Interviewer: What is the target?

Designer: A PepSY domain-containing protein from Bradyrhizobium, possibly just one domain of it. The site spans helices and neighbouring strands, with hydrophobic side chains bordered by charged ones.

Interviewer: The target sequence is: MRVTAVAMLISTAASAATVAREDDRERRDAVRRAVEAGDVLPLSQILPRLRGRVAGDVTGIDVERQRGRWRYEFRVIGRDGRVREVYVDARSGEIERIEEK

And the starting 84-residue minibinder is: MSEEEKQEILAKYIAYAIQTIIELYGDDPEELLKAMIALYELYSANVNLEKLRKELEKPYKDDPKLKEIIEKFFEIVEKRRKKQ

Predicted starting complex, target first:
Amino acid sequence: MRVTAVAMLISTAASAATVAREDDRERRDAVRRAVEAGDVLPLSQILPRLRGRVAGDVTGIDVERQRGRWRYEFRVIGRDGRVREVYVDARSGEIERIEEK
Amino acid sequence: MSEEEKQEILAKYIAYAIQTIIELYGDDPEELLKAMIALYELYSANVNLEKLRKELEKPYKDDPKLKEIIEKFFEIVEKRRKKQ
């Protein structure tokens, strides 16, 4: 399924949003290829590792590549209403950092 | 905030997280379903499944393959909730 640039005819803001959306798709395709190649653990293996280490509900997932390494980022909202960002090394599945927001 | 409003917000957040999983694994139905279920199992709150289904199905109503996977997801999670 492909998202098209149909909305780009309206404004400069629409153009910027379309470019950001295409960038996100390319990144996600690269992650998918990395998982298929065995270089990145799939989310189904990563997500259970958060259980017991970070309390709350996962309400956001993002993925980024930095210096050739992949990192999952999870937004977790705790029972106390506090938001935490959890950074997980995608190759090893190890939690690298938990950041309170 | 009312309990109804809290459930609407929670359903939107969870649906957004599942949409990210769909973007990552849309071509791998087995891994997609496993990741969606893993995300659901992390929740400590009792999300309203009718609200979640409504939010999750909304962007994919013209995609019969994803609708089928989403239906399988709800069949599994609804069954698991009853066993609790």
């Amino acid at each position: 399924m492909r998202v098209t640039a149909v909305a780009m005819l309206i404004s400069t803001a629409a153009s910027a949003a379309t470019v950001a959306r295409e960038d996100d798709r390319e990144r996600r395709d690269a992650v998918r290829r990395a998982v298929e190649a065995g270089d990145v653990l799939p989310l189904s293996q990563i997500l259970p590792r958060l259980r017991g280490r970070v309390a709350g509900d996962v309400t956001g997932i993002d993925v980024e590549r930095q210096r050739g390494r992949w990192r999952y980022e999870f937004r977790v909202i705790g029972r106390d209403g506090r938001v935490r960002e959890v950074y997980v090394d995608a190759r090893s599945g190890e939690i690298e950092r938990i950041e309170e927001k | 905030m009312s309990e109804e409003e809290k459930q609407e917000i929670l359903a939107k957040y969870i649906a957004y997280a599942i949409q990210t999983i769909i973007e990552l694994y849309g071509d791998d139905p087995e891994e997609l379903l496993k990741a969606m279920i893993a995300l659901y199992e992390l929740y400590s709150a009792n999300v309203n499944l009718e609200k979640l289904r409504k939010e999750l199905e909304k962007p994919y109503k013209d995609d019969p393959k994803l609708k089928e996977i989403i239906e399988k997801f709800f069949e599994i999670v609804e069954k698991r909730r009853k066993k609790q």

How should we read the results?

Designer: All structures and binding effects here are computed predictions, not laboratory measurements. Each round makes substitutions in the binder and compares the result with the parent sequence, the best design so far.

Interviewer: What does p.Ala38Glu do?

Designer: Ala38, in the binder's second helix, touches target Leu47 and Pro48. The substitution comes out far ahead in the prediction and enters the parent sequence. Glutamate keeps both contacts and reaches target Ser44, while binder Thr20 gains a hydrogen bond to the target's Ile61 backbone. A longer, polar side chain may suit this spot and help seat both helices.

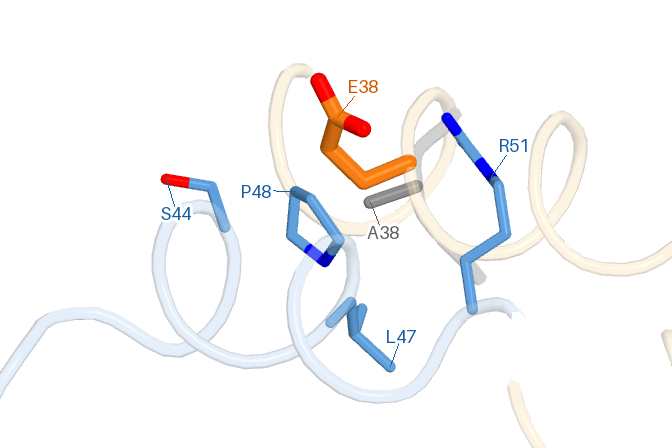
p.Ala38Glu, old side chain gray and new orange, with target Ser44, Leu47, Pro48 and Arg51 in blue. Throughout, dashed lines are the polar contacts of just the one model drawn; the text follows the consensus of the predictions, so the two can differ.

Interviewer: And p.Leu24Gln with p.Ala35Glu?

Designer: Leu24, in the first helix, rests against target Ile61, Asp62 and Val63; Ala35, in the second, against target Leu43 and Ser44. The pair is a large predicted loss, with no reliable binding arrangement. Burying polar groups against hydrophobic residues could be costly at either position.

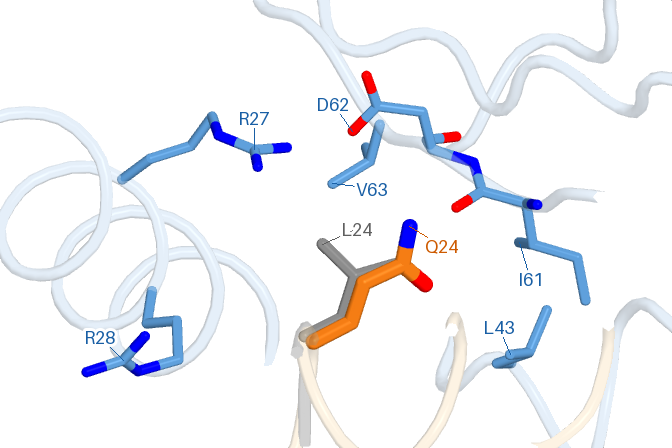
p.Leu24Gln overlaid on the earlier pose, near target Ile61, Asp62 and Val63.

Interviewer: What about p.Leu24Arg with p.Glu31Ile?

Designer: Leu24 covers that same strand. Glu31, in the second helix, touches target Pro42 and hydrogen-bonds to Ser44 and the backbone of Leu43 and Ser44. This variant is far inferior by the score and cannot be placed confidently. Isoleucine cannot make those side-chain bonds, and arginine brings charge to a hydrophobic patch; either might be responsible.

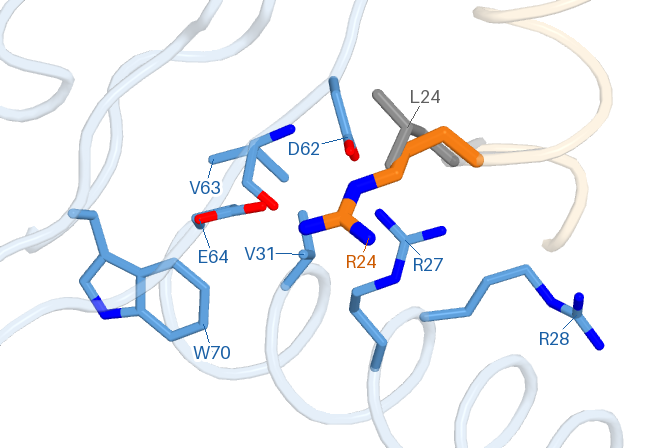
p.Leu24Arg overlaid on the earlier pose, near target Arg28, Val31 and Val63.

Interviewer: How about p.Ala17Met and p.Glu23Leu?

Designer: Both are in the first helix, where Ala17 meets target Val58 and Thr59, and Glu23 grazes target Arg28. Together they are predicted to be very harmful. No dependable pose emerges. Methionine may crowd the strand, or losing a negative charge near arginine may matter.

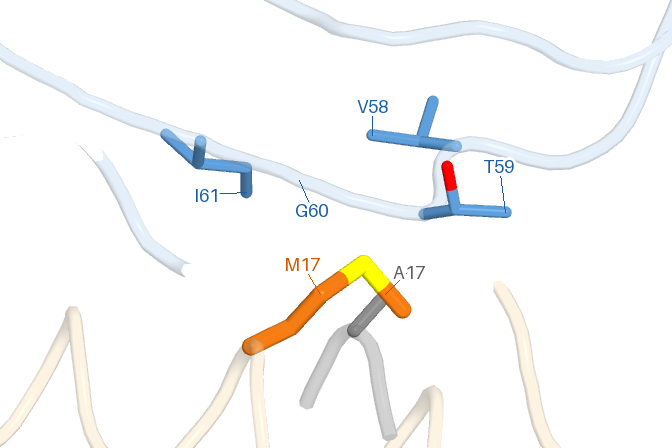
p.Ala17Met beside target Val58, Thr59, Gly60 and Ile61.

Interviewer: What happens with p.Thr20Val and p.Glu38Met?

Designer: Thr20 touches target Ile61 and bonds to its backbone, while Glu38 spans target Ser44, Leu47 and Pro48. The variant falls far behind in the prediction. Valine keeps the contact but lacks the hydroxyl for the bond, and methionine retains only Pro48. Both losses plausibly contribute.

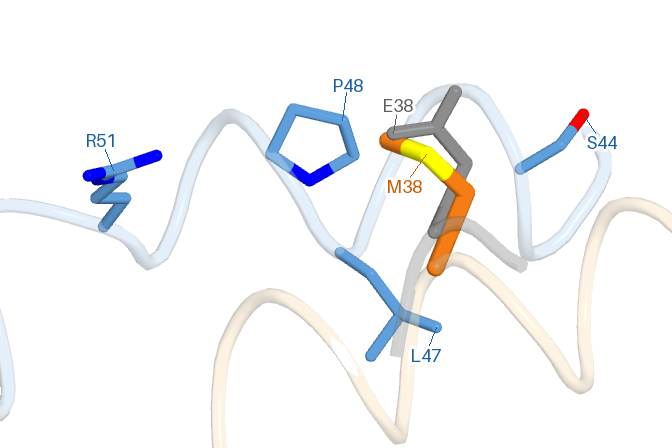
p.Glu38Met with target Ser44, Leu47, Pro48 and Arg51.

Interviewer: And p.Thr20Asn with p.Leu24Ile?

Designer: Thr20 supplies that backbone bond, and Leu24 lies over target Ile61 through Val63. This is a predicted gain, and both join the parent sequence. Asparagine preserves the bond, while isoleucine keeps leucine's contacts and adds target Val31. Its branched shape may fit better, although the pair shares the credit.

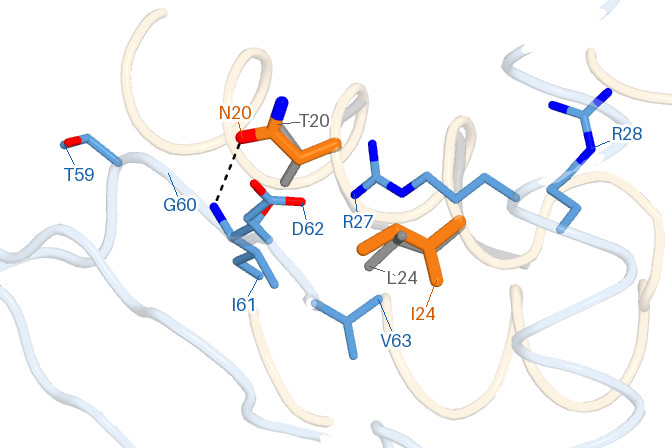
p.Leu24Ile and p.Thr20Asn with target Arg28, Ile61, Asp62 and Val63.

Interviewer: What of p.Tyr13Arg and p.Ala35Ser?

Designer: Tyr13, in the first helix, leans on target Thr59 and Ile77; Ala35 faces target Leu43 and Ser44. They are predicted to be harmless, with no clear gain, so the parent sequence stays. Both keep their contacts, and arginine adds a salt bridge to target Asp57. Competition from water may limit that bridge's value, or serine may offset it.

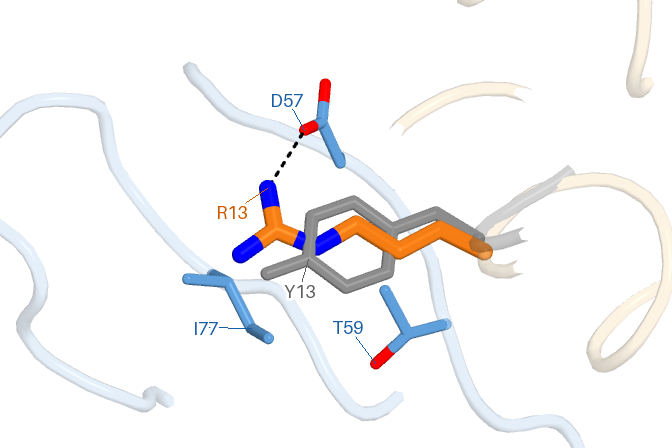
p.Tyr13Arg with target Asp57, Thr59 and Ile77.

Interviewer: How do p.Leu10Gln and p.Tyr13Leu fare?

Designer: Leu10, also in the first helix, only brushes target Asp57, and Tyr13 contacts target Thr59 and Ile77. The variant comes out level in the prediction and is not kept. Gln10 remains peripheral and Leu13 gives up Ile77, suggesting that the aromatic ring is dispensable.

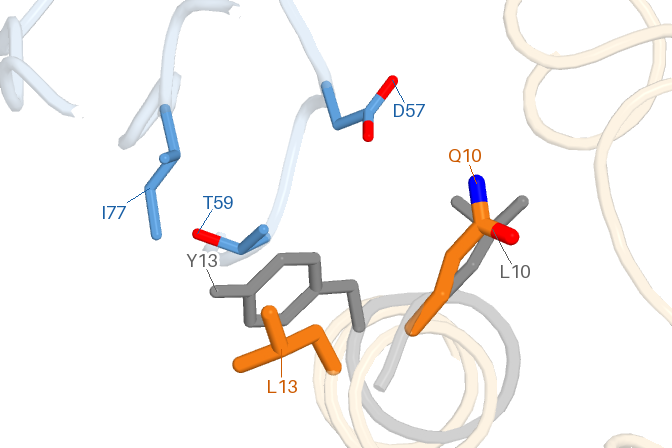
p.Tyr13Leu and p.Leu10Gln with target Asp57, Thr59 and Ile77.

Interviewer: And p.Ile24Pro with p.Tyr43Phe?

Designer: Ile24 sits between target Val31 and the Ile61 strand. Tyr43, in a binder loop, touches target Asp57 and bonds to the Val58 backbone. The result is a large predicted loss, leaving the pose uncertain. Proline probably disrupts the helix, and phenylalanine removes a hydrogen-bonding hydroxyl.

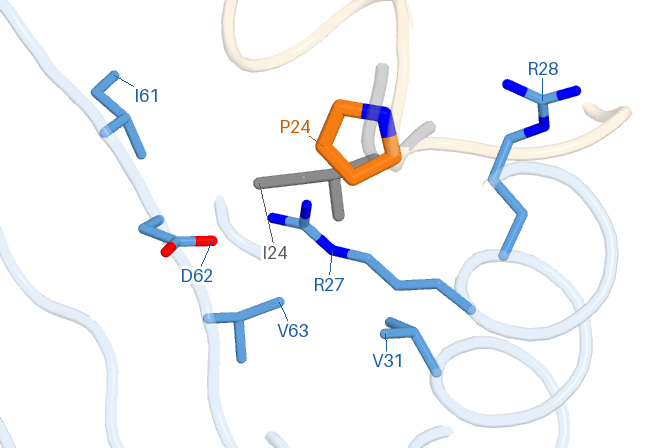
p.Ile24Pro overlaid on the earlier pose, near target Val31, Ile61 and Val63.

Interviewer: What do p.Tyr13Trp and p.Glu23Tyr do?

Designer: Tyr13 meets target Thr59 and Ile77, while Glu23's backbone bonds to target Arg28. The pair is about even by the score, so neither is retained. Trp13 adds target Asp57, and Tyr23 touches target Arg27 and hydrogen-bonds to target Asp24. Extra contacts at the rim apparently bring little benefit.

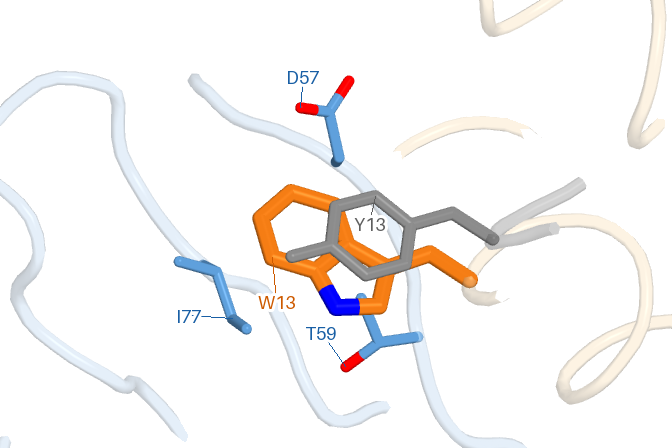
p.Tyr13Trp with target Asp57, Thr59 and Ile77.

Interviewer: What about p.Ile24Leu with p.Ala35Thr?

Designer: Ile24 contacts target Val31 and Ile61 through Val63, and Ala35 contacts target Leu43 and Ser44. The combination is predicted to be strongly harmful. Leu24 loses that packing, showing only a backbone bond to target Arg32, and Thr35 loses Ser44. Leucine fitted earlier designs, so branched threonine may be displacing the binder, though this is not isolated.

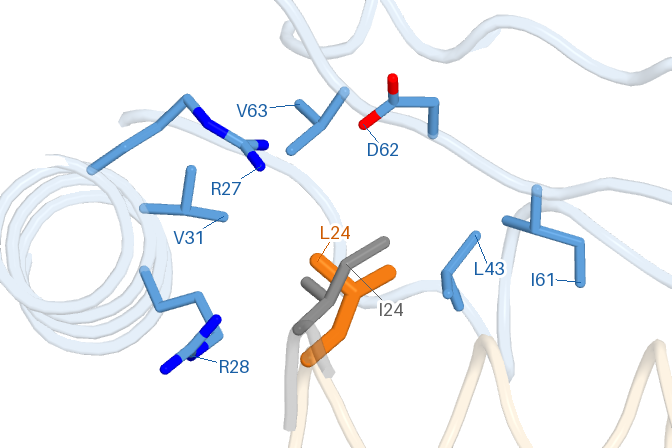
p.Ile24Leu with target Val31, Leu43, Ile61 and Val63.

Interviewer: And p.Ile22Glu with p.Glu38Tyr?

Designer: Ile22, in the first helix, skims target Arg28; Glu38 touches target Ser44, Leu47 and Pro48. They come out far behind in the prediction. Yet Glu22 forms a salt bridge with Arg28, and Tyr38 keeps all those neighbours. The ring's bulk may shift the binder, since its Ala35 loses Ser44 and its Tyr43 loses the bond to target Val58.

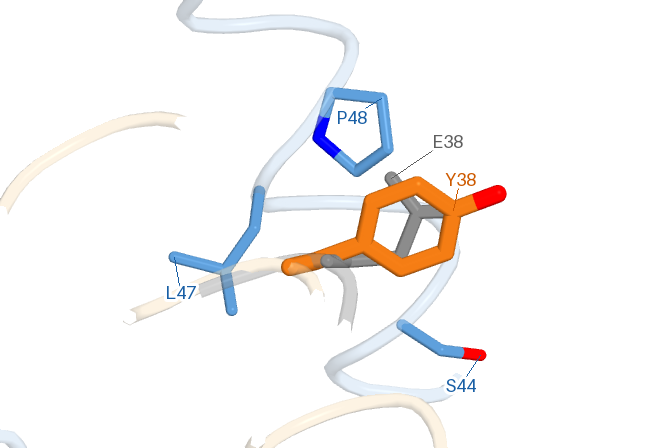
p.Glu38Tyr with target Ser44, Leu47 and Pro48.

Interviewer: How about p.Tyr13Arg with p.Ala45Glu?

Designer: Tyr13 lies against target Thr59 and Ile77, and Ala45, in a loop, has no lasting target contact. This variant is superior by the score and becomes the parent sequence. Arg13 keeps those contacts and bridges to target Asp57, while Glu45 just reaches target Arg79. Matching charges may help, but arginine brought no gain alongside Ser35, so it cannot take sole credit.

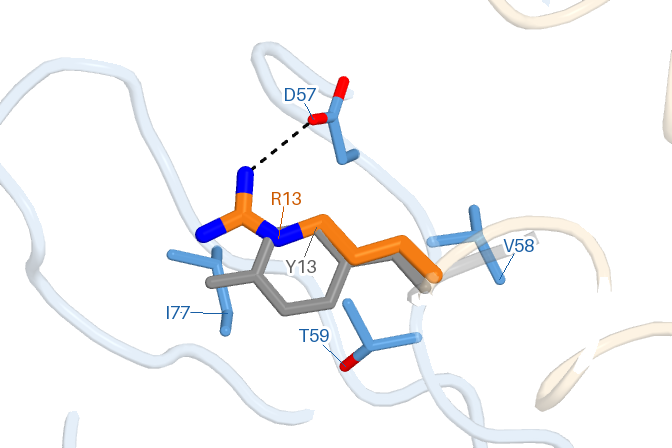
p.Tyr13Arg with target Asp57, Val58, Thr59 and Ile77.

Interviewer: What comes of p.Ala35Ser with p.Glu41Asp?

Designer: Ala35 touches target Leu43 and Ser44, and Glu41, in the same helix, grazes target Arg51. There is no clear predicted change, and the parent sequence stands. Ser35 keeps only Leu43, while Asp41's backbone bonds to Arg51. Serine seems small enough to be tolerated.

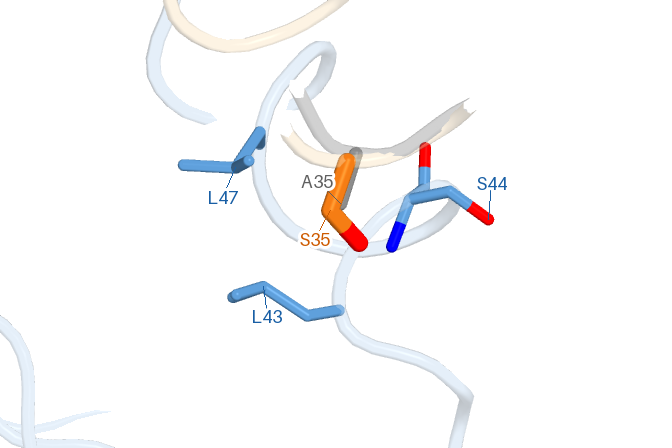
p.Ala35Ser with target Leu43, Ser44 and Leu47.

Interviewer: And p.Ile21Thr with p.Asp27Leu?

Designer: Ile21, in the first helix, touches target Leu43 and Ile61. Asp27, in a loop, forms a salt bridge with target Arg28, though it is also near target Asp29. The pair is far inferior by the score. Thr21 loses Ile61 and Leu27 makes no steady contact, so reduced hydrophobic packing and the missing bridge could both matter.

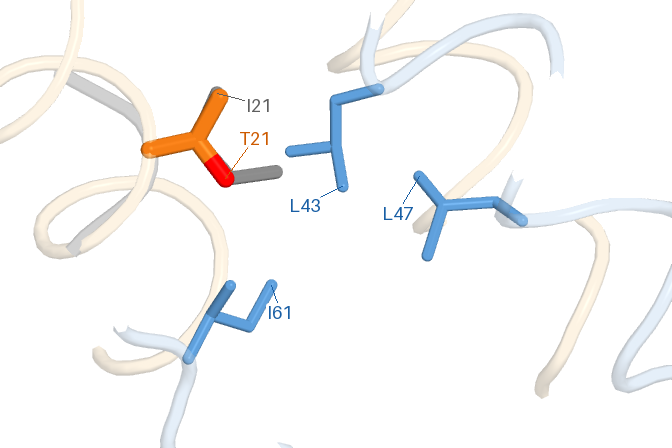
p.Ile21Thr with target Leu43, Leu47 and Ile61.

Interviewer: What about p.Asn20Met and p.Tyr25Ala?

Designer: Asn20 bonds to the target's Ile61 backbone. Tyr25, in the same helix, contacts target Val31 and Leu43 and hydrogen-bonds to Tyr72. This is a predicted loss. Met20 touches Ile61 without the bond, and Ala25 only brushes target Arg32, probably leaving a gap where the ring was.

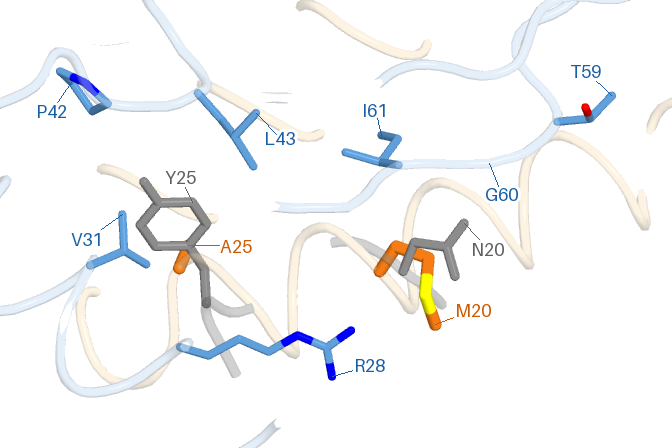
p.Tyr25Ala and p.Asn20Met with target Val31, Leu43 and Ile61.

Interviewer: And p.Leu39Ala?

Designer: Leu39, in the second helix, nestles against target Leu47 and Val58. This substitution alone is predicted to be very harmful. Alanine hardly reaches Leu47 and misses Val58, and binder Leu42 loses Leu47 too. Leucine's bulk likely holds this hydrophobic cluster together.

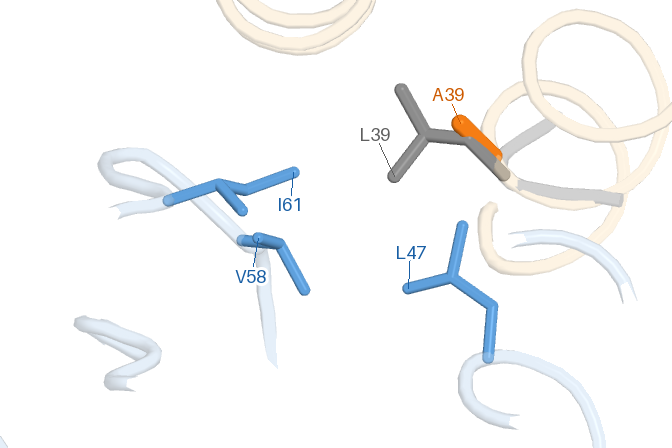
p.Leu39Ala with target Leu47, Val58 and Ile61.

Interviewer: Which design is best overall?

Designer: The one carrying p.Tyr13Arg, p.Thr20Asn, p.Leu24Ile, p.Ala38Glu and p.Ala45Glu. It comes out far ahead of the start in the prediction, with a confidently modelled interface. Its sequence is: MSEEEKQEILAKRIAYAIQNIIEIYGDDPEELLKAMIELYELYSENVNLEKLRKELEKPYKDDPKLKEIIEKFFEIVEKRRKKQ

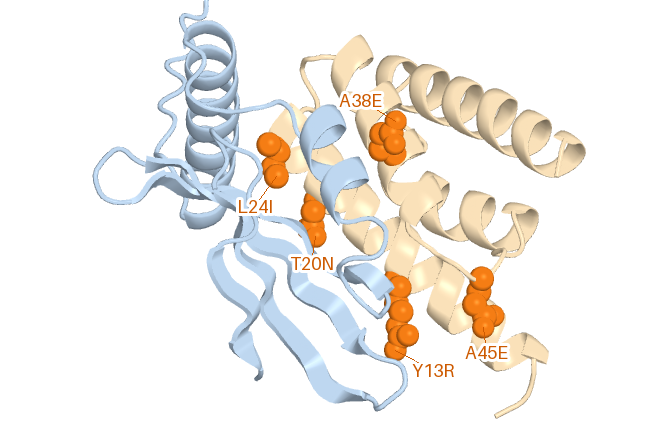
The final complex, target pale blue and binder pale orange, with side chains changed from the start as orange spheres.

Interviewer: So what does this target want from a binder?

Designer: The predictions favor a hydrophobic centre: binder Ile21, Ile24, Tyr25 and Leu39 covering target Val31, Leu43, Leu47, Val58, Ile61 and Val63. Around it, they favor polar anchors, with binder Asn20 bonding to the target's Ile61 backbone, Glu31 to Ser44, and Tyr43 to the Val58 backbone. Binder Glu38 suits the target helix at Ser44, Leu47 and Pro48, and binder Asp27 pairs with target Arg28. Binder position 13 is permissive, with arginine plus Glu45 the preferred combination.

They also favor small residues at binder positions 17 and 35, and disfavor shrinking the hydrophobic side chains, removing the anchors' polar groups, or putting a polar residue or proline at 24. The firmest evidence is for Glu38 and Leu39, whose positions were each changed alone; the rest is inferred from paired substitutions.